Designing an antibody Fv against TusB

The starting design is an antibody Fv: VH: EVQLVQSGAEVKKPGESLKISCKGSGYTFTSNYIGWVRQMPGKGLEWMGYIFPNADFTRYSEKFKVQVTISADKSISTAYLQWSSLKASDTAMYYCARLTESQGTGRVYDVWGQGTLVTVSS VL: DIVMTQTPLSLSVTPGQPASISCRSSQSLQESNGFSSVHWYLQKPGQSPQLLIYEISNRFSGVPDRFSGSGSGTDFTLKISRVEAEDVGVYYCMQQDYRGATFGQGTKVEIK

Its target is the sulfurtransferase complex subunit TusB from Gammaproteobacteria: MSTTLHILFSAELPPALARLWSPGDSLLLAGAAVTLALRARPDGGQPATALPAPVFALAADVQARGLGERWPAGTPLLEAEDWVRLVTRHDKSLSWS

Structure prediction before any mutation:
Amino acid sequence: MSTTLHILFSAELPPALARLWSPGDSLLLAGAAVTLALRARPDGGQPATALPAPVFALAADVQARGLGERWPAGTPLLEAEDWVRLVTRHDKSLSWS
Amino acid sequence: EVQLVQSGAEVKKPGESLKISCKGSGYTFTSNYIGWVRQMPGKGLEWMGYIFPNADFTRYSEKFKVQVTISADKSISTAYLQWSSLKASDTAMYYCARLTESQGTGRVYDVWGQGTLVTVSS
Amino acid sequence: DIVMTQTPLSLSVTPGQPASISCRSSQSLQESNGFSSVHWYLQKPGQSPQLLIYEISNRFSGVPDRFSGSGSGTDFTLKISRVEAEDVGVYYCMQQDYRGATFGQGTKVEIK
């Protein structure tokens, strides 16, 4: 099955992302999108469980926003090397802004 | 049914290498983290580290980061814990555990392997 | 590293009586998202650990309702409203953050 790395740059989760999601896909939060890992779900669940799983965030973007202290357990921070590995492990990438 | 099945007990001598395995089934292996936990005889649980197999992404406890290597082969849904040179102090039970992918239950180690007993003695 | 300190380290309980186990962290576990990734596990004699409570107070699937969790900040509690023979074993609290995890020392629960 073709797998997609979804890269989200905006602080809003596009409805179309869920429609295009397939098993084996991953979500990477970049830029302002890193704040999505911090928003409470309406049902009281962790923010990360409201997003398609697995989900990651770029460490540089988290640090640039001063969010690194006590960053949530469910959303690992990726350095550049990790980002490269993540990209190469998927068949394609789709960016969302 | 989600299962983690670990390789069998090992009896080794100091200085030998060892690689133990944890095979996942009943779920999407590449979309879940696998963690490793040590339990020395008569002692409590110690988190060693995890891997996210899809990205070959690892994190280690500072205590264990130079002691072991965590790896995975996603083509056979298997995670590994390995030592290049065993010490008697490595004698322990080693568990693997899956970090859940379930929506609504949070992200927590929900399924555990049966454990692999490693005995290192002269 | 974050240290998780359990009290007591051992409990001897008459069947049908309540039990309470405390876990204290060396620093606040409230994540920047407002949640705390604090979990409780039971290791029955000769068995692998099993998840009981996740994210402070949520019972995992199949866990009897006599188990409950509570707490915030640095102080967390597991309660068993009526201890049964099958509840014997070692109870561990555990915290997770983005760097990893740590367990408490464990609390051994025995039937008197």

Residues are numbered sequentially along each chain. Structures and outcomes are computed, not measured: each effect reflects how a model rates a predicted interface.

In heavy-chain CDR-H2, F52 rests against target P54 and F56, F57 covers target P76, L78 and D82, and D56 pairs with target R89. Light-chain CDR-L1 runs past target R70 to A73, while light-chain Y98 lies against target W71 and L77.

1. What does heavy-chain F52I + G104L with light-chain D97N do? Predicted affinity is higher, and this becomes the best design so far. Heavy-chain I52 keeps the hydrophobic contact with target P54 and F56, while the other two positions contribute little directly. Heavy-chain Y33 and N54 gain hydrogen bonds to the target backbone at G74 and D25, respectively. The smaller isoleucine may let its neighbours settle closer, though its effect is not isolated.

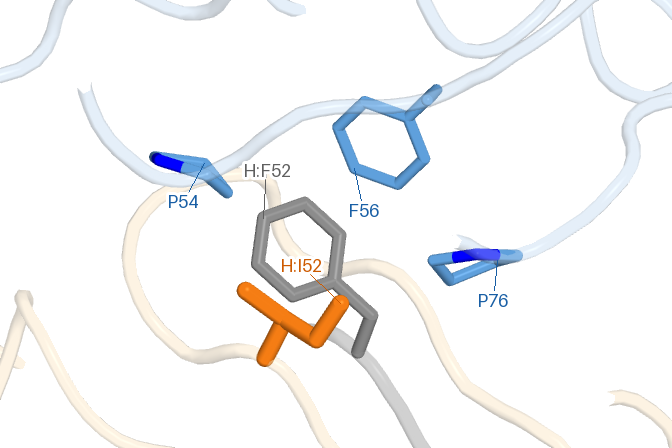
Heavy-chain F52I beside target P54, F56 and P76, with the old side chain gray, the new one orange and target residues blue. Only one of the repeated predictions is pictured each time, with dashes for its possible hydrogen bonds; the description keeps to bonds found in a majority of the models.

2. How does heavy-chain N54V + Q103G compare with that design? Predicted binding is about the same, so neither substitution is kept. Valine still touches target G24 and P54 but lacks the amide that bonded to the G24 and D25 backbone, and glycine gives up target A50. The contacts do not explain why these losses cost so little.

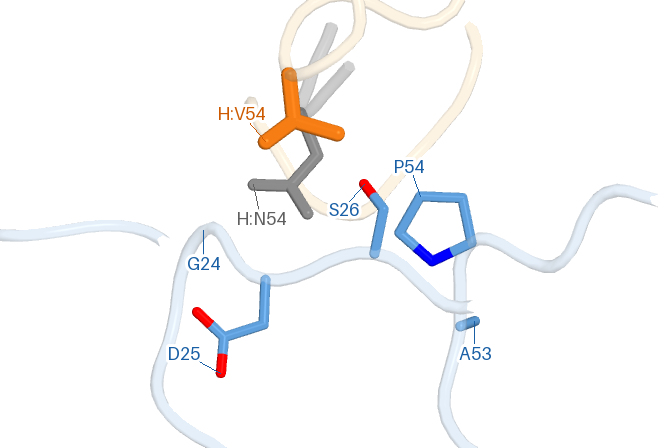
Heavy-chain N54V near target G24, D25 and P54.

3. What follows from heavy-chain I52F + R59F + R107N? The variant is far less likely to bind, by the model, which cannot place it reliably. The arginines had hydrogen-bonded to the target backbone at L77 and G74. Since the starting design accommodates heavy-chain F52, losing one or both arginines is the likelier cause.

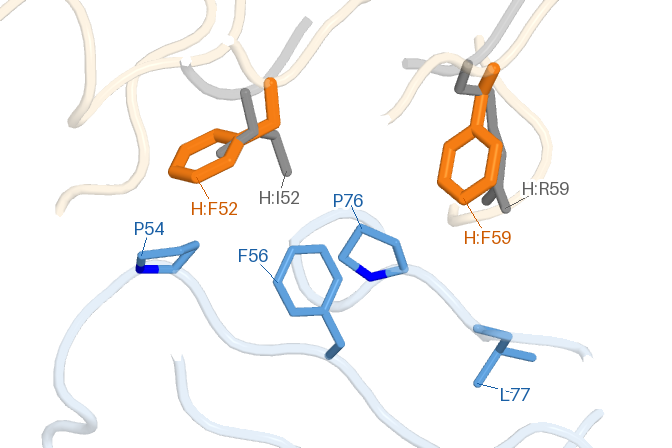
Heavy-chain I52F + R59F with target P54, F56, P76 and L77.

4. How does light-chain N33I + F35E + S37V fare? Predicted binding is weaker, and the antibody shifts on the target. Light-chain position 33 moves from target P72 to A59 and Q63, and position 35 from target R41 to G68 and E69. Heavy-chain F57 also loses target P76, suggesting that the new contacts come at the expense of better ones.

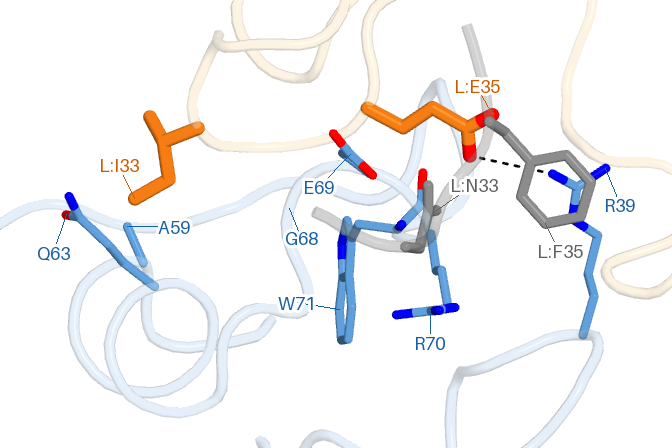
Light-chain N33I + F35E near target A59, Q63, G68 and E69, with the old binder laid onto the new pose.

5. What about heavy-chain A55E + G106N? The pair is predicted to impair binding severely, leaving no dependable placement. Heavy-chain A55 sat against target F56, whereas G106 only grazed target R41. A larger, charged glutamate plausibly fits poorly beside that aromatic ring, though the asparagine may also contribute.

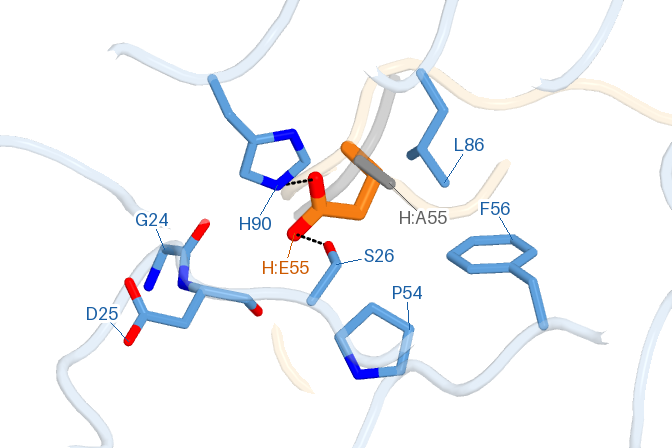
Heavy-chain A55E among target P54, F56, L86 and H90.

6. Does heavy-chain Y50F + G106S make a difference? Predicted affinity is essentially unchanged, and the best design so far stands. Faint contacts with target P76 and R41 disappear, so the tyrosine hydroxyl and the glycine both appear dispensable.

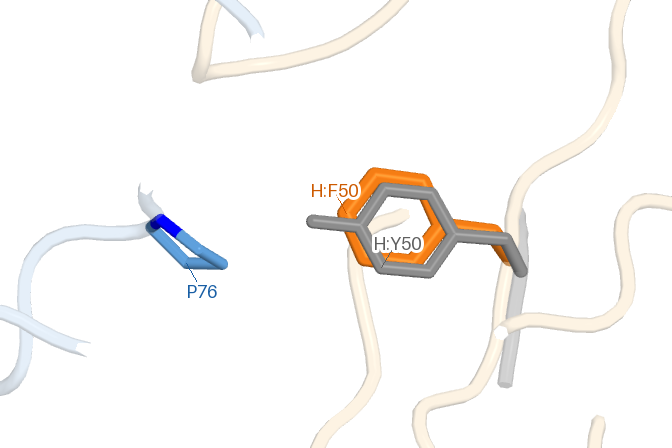
Heavy-chain Y50F beside target P76.

7. What happens with heavy-chain I52L + R59I and light-chain Y98F? Predicted binding is much weaker, and the bound arrangement is uncertain. Leucine changes the shape presented to target P54 and F56, isoleucine cannot make arginine's hydrogen bond to target L77, and phenylalanine drops the hydroxyl from the ring beside target W71. Any of these could be responsible.

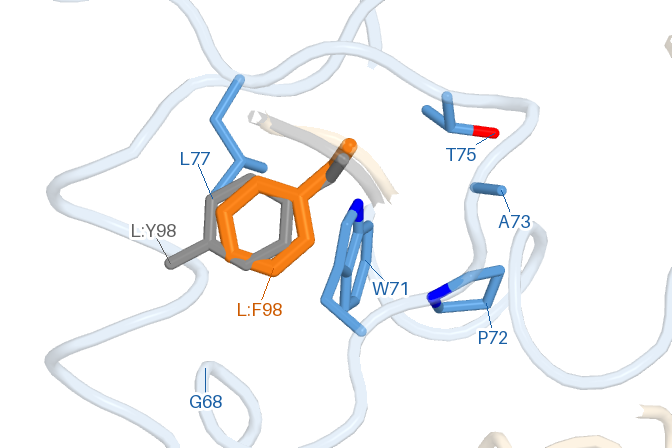
Light-chain Y98F near target W71 and L77.

8. Where does heavy-chain F57H + R107D with light-chain Q30D lead? Predicted affinity is far lower, with no trustworthy model of the complex. Histidine is more polar than the ring that covered target F56, P76 and L78, and aspartate cannot donate arginine's hydrogen bond to target G74. Light-chain Q30 only brushed target R70, making the heavy-chain substitutions the stronger suspects.

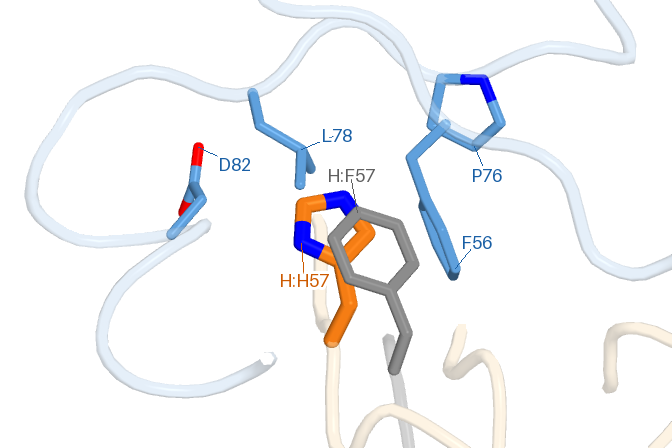
Heavy-chain F57H with target F56, P76, L78 and D82.

9. And heavy-chain Y50F + G106A? The model finds binding about as likely as before, and the pair is not carried forward. As in variant 6, only marginal contacts with target P76 and R41 go. Heavy-chain position 106 seems to accept small side chains.

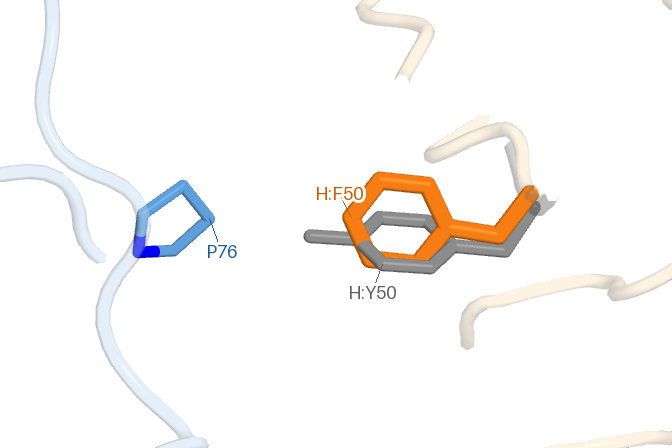
Heavy-chain Y50F next to target P76.

10. What is the effect of heavy-chain D56S with light-chain S32Y + Y98I? These are predicted to impair binding greatly, and no convincing placement emerges. Serine cannot form the salt bridge to target R89, tyrosine adds bulk where light-chain S32 bonded to the target R70 backbone, and isoleucine removes the ring against target W71 and L77. Their effects cannot be separated.

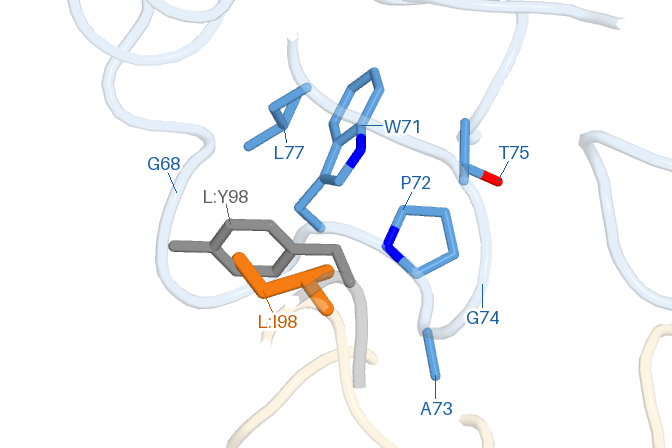
Light-chain Y98I near target W71 and L77.

11. How does heavy-chain F57K with light-chain Q96V perform? By the model, it is much less likely to bind, and its position is unresolved. Lysine brings a charge to the largely hydrophobic target patch of F56, P76 and L78, which nearby D82 apparently does not offset. Light-chain Q96 hardly reached target A73, but an indirect effect of the valine remains possible.

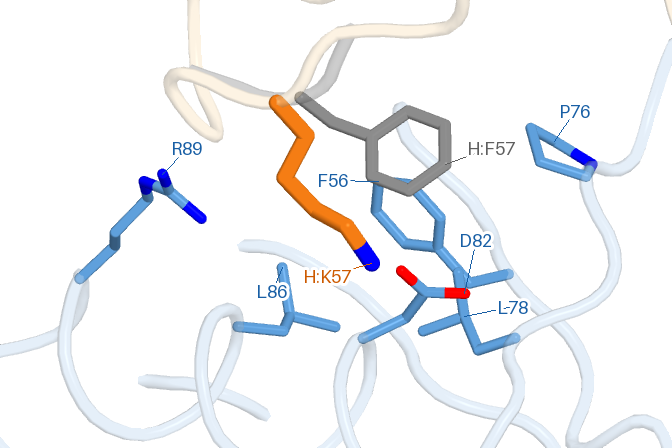
Heavy-chain F57K near target F56, P76, L78 and D82, with the variant laid onto the earlier design's pose.

12. What comes of heavy-chain N54D + D56N with light-chain E55D? Predicted affinity is lower. Heavy-chain D54 loses the hydrogen bonds to target G24 and D25, and N56 touches target R89 without a salt bridge. The shorter light-chain D55 no longer reaches target R41. Variant 2 tolerated losing the same hydrogen bonds and the R41 pairing, so the cost may be cumulative.

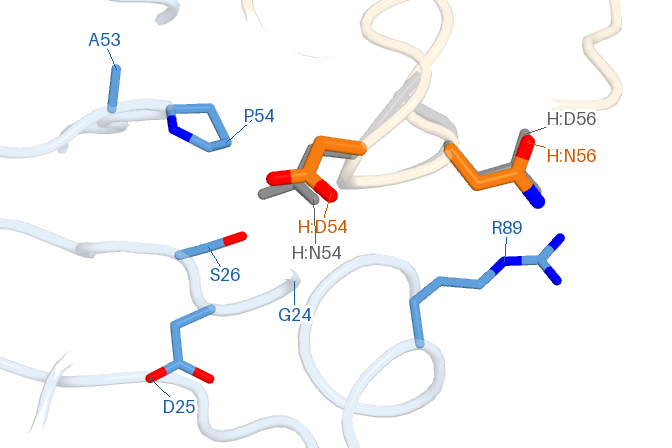
Heavy-chain N54D + D56N with target G24, D25 and R89.

13. Does light-chain F35N + N97T change anything? Predicted binding stays about level, and the pair is not kept. Asparagine retains little of the ring's contact with target R41, while threonine remains peripheral. Heavy-chain D56 switches its salt bridge from target R89 to R85, suggesting that this pairing is adaptable.

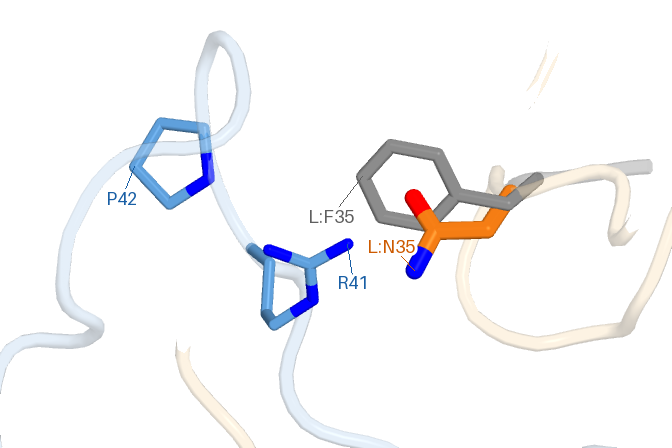
Light-chain F35N beside target R41 and P42.

14. What does heavy-chain I52T + F57S with light-chain Y98A bring? Predicted binding is far weaker, without a reliable bound structure. The substitutions shrink side chains that covered target P54, F56, W71 and P76 to L78. Losing so much hydrophobic surface is the probable cause.

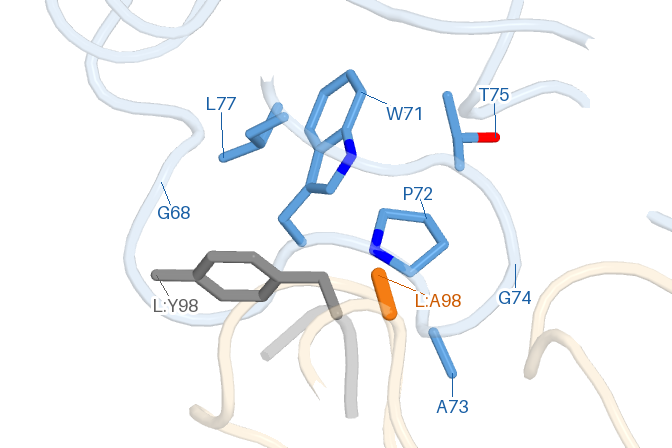
Light-chain Y98A near target W71 and L77, with the variant laid onto the earlier design's pose.

15. How about heavy-chain I52H + E101Q with light-chain F35N? The combination is predicted to impair binding. Heavy-chain Q101 gains contact with target A53 and P54 and a hydrogen bond to G74, while light-chain N35 leaves target R41. Since F35N was tolerated in variant 13, polar histidine against target P54 and F56 is a plausible cause, although those contacts persist.

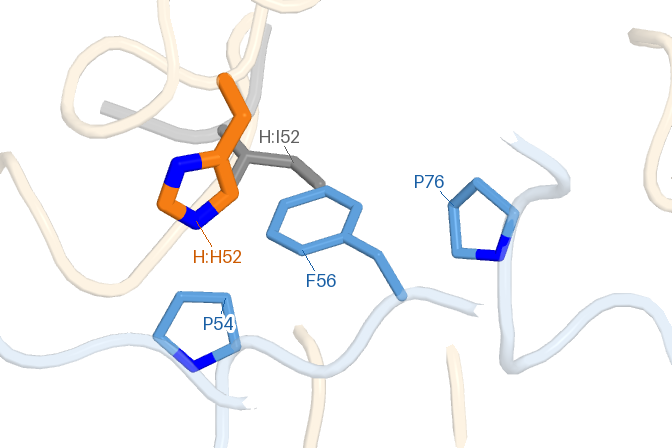
Heavy-chain I52H beside target P54, F56 and P76.

16. What results from heavy-chain Q103G with light-chain Q96N? Predicted affinity is much higher, and both substitutions are kept. Glycine releases target A50, and light-chain N96 still only skims target A73. Heavy-chain R107 moves its hydrogen bond from target G74 to A73 and settles against P42 and A73. Glycine may let CDR-H3 rearrange, but it brought no net gain in variant 2, so it cannot take sole credit.

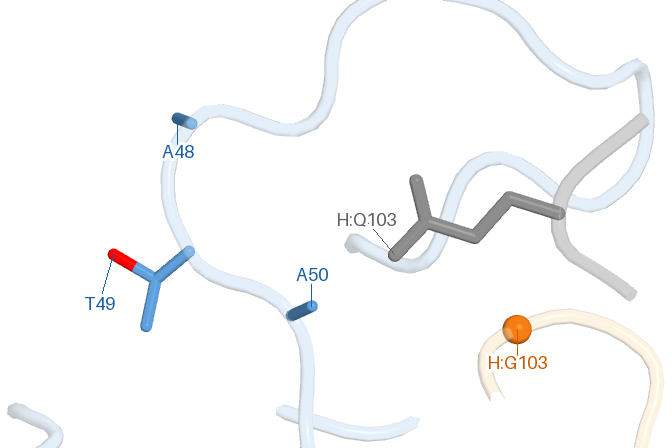
Heavy-chain Q103G near target A48, T49 and A50.

The best design overall is variant 16, carrying heavy-chain F52I + Q103G + G104L and light-chain Q96N + D97N. Its complex is confidently modelled, and its predicted binding is far stronger than the starting design's.

Its sequence is: VH: EVQLVQSGAEVKKPGESLKISCKGSGYTFTSNYIGWVRQMPGKGLEWMGYIIPNADFTRYSEKFKVQVTISADKSISTAYLQWSSLKASDTAMYYCARLTESGLTGRVYDVWGQGTLVTVSS VL: DIVMTQTPLSLSVTPGQPASISCRSSQSLQESNGFSSVHWYLQKPGQSPQLLIYEISNRFSGVPDRFSGSGSGTDFTLKISRVEAEDVGVYYCMQNNYRGATFGQGTKVEIK

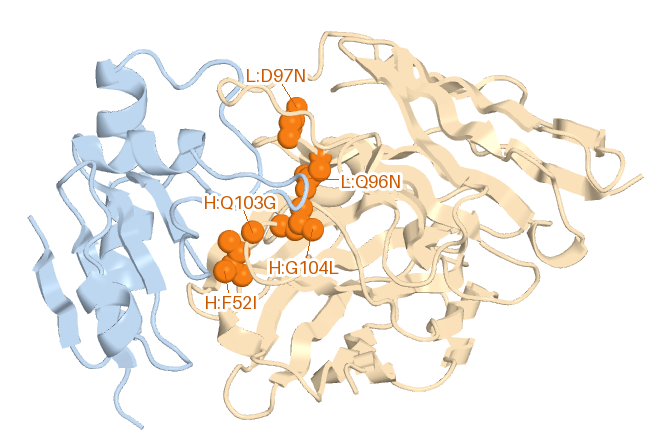
The final complex, with the target pale blue, the binder pale orange and side chains that differ from the start as orange spheres.

Against TusB, the predictions favor hydrophobic cover for target P54, F56, W71, P76 and L78: isoleucine at heavy-chain 52, a small residue at heavy-chain 55, and the aromatic rings of heavy-chain F57 and light-chain Y98. Around these, they favor hydrogen bonds to the target backbone, supplied by heavy-chain Y33, N54 and R107 and light-chain E31 and S32. Individual salt bridges appear less important, and heavy-chain 50 and 106 tolerate modest changes.

Because substitutions always came in groups, the cautions are inferences. The predictions disfavor polar or charged residues at heavy-chain 52, 55 and 57, replacing heavy-chain R59 or R107 or light-chain Y98, and remodelling several CDR-L1 positions at once.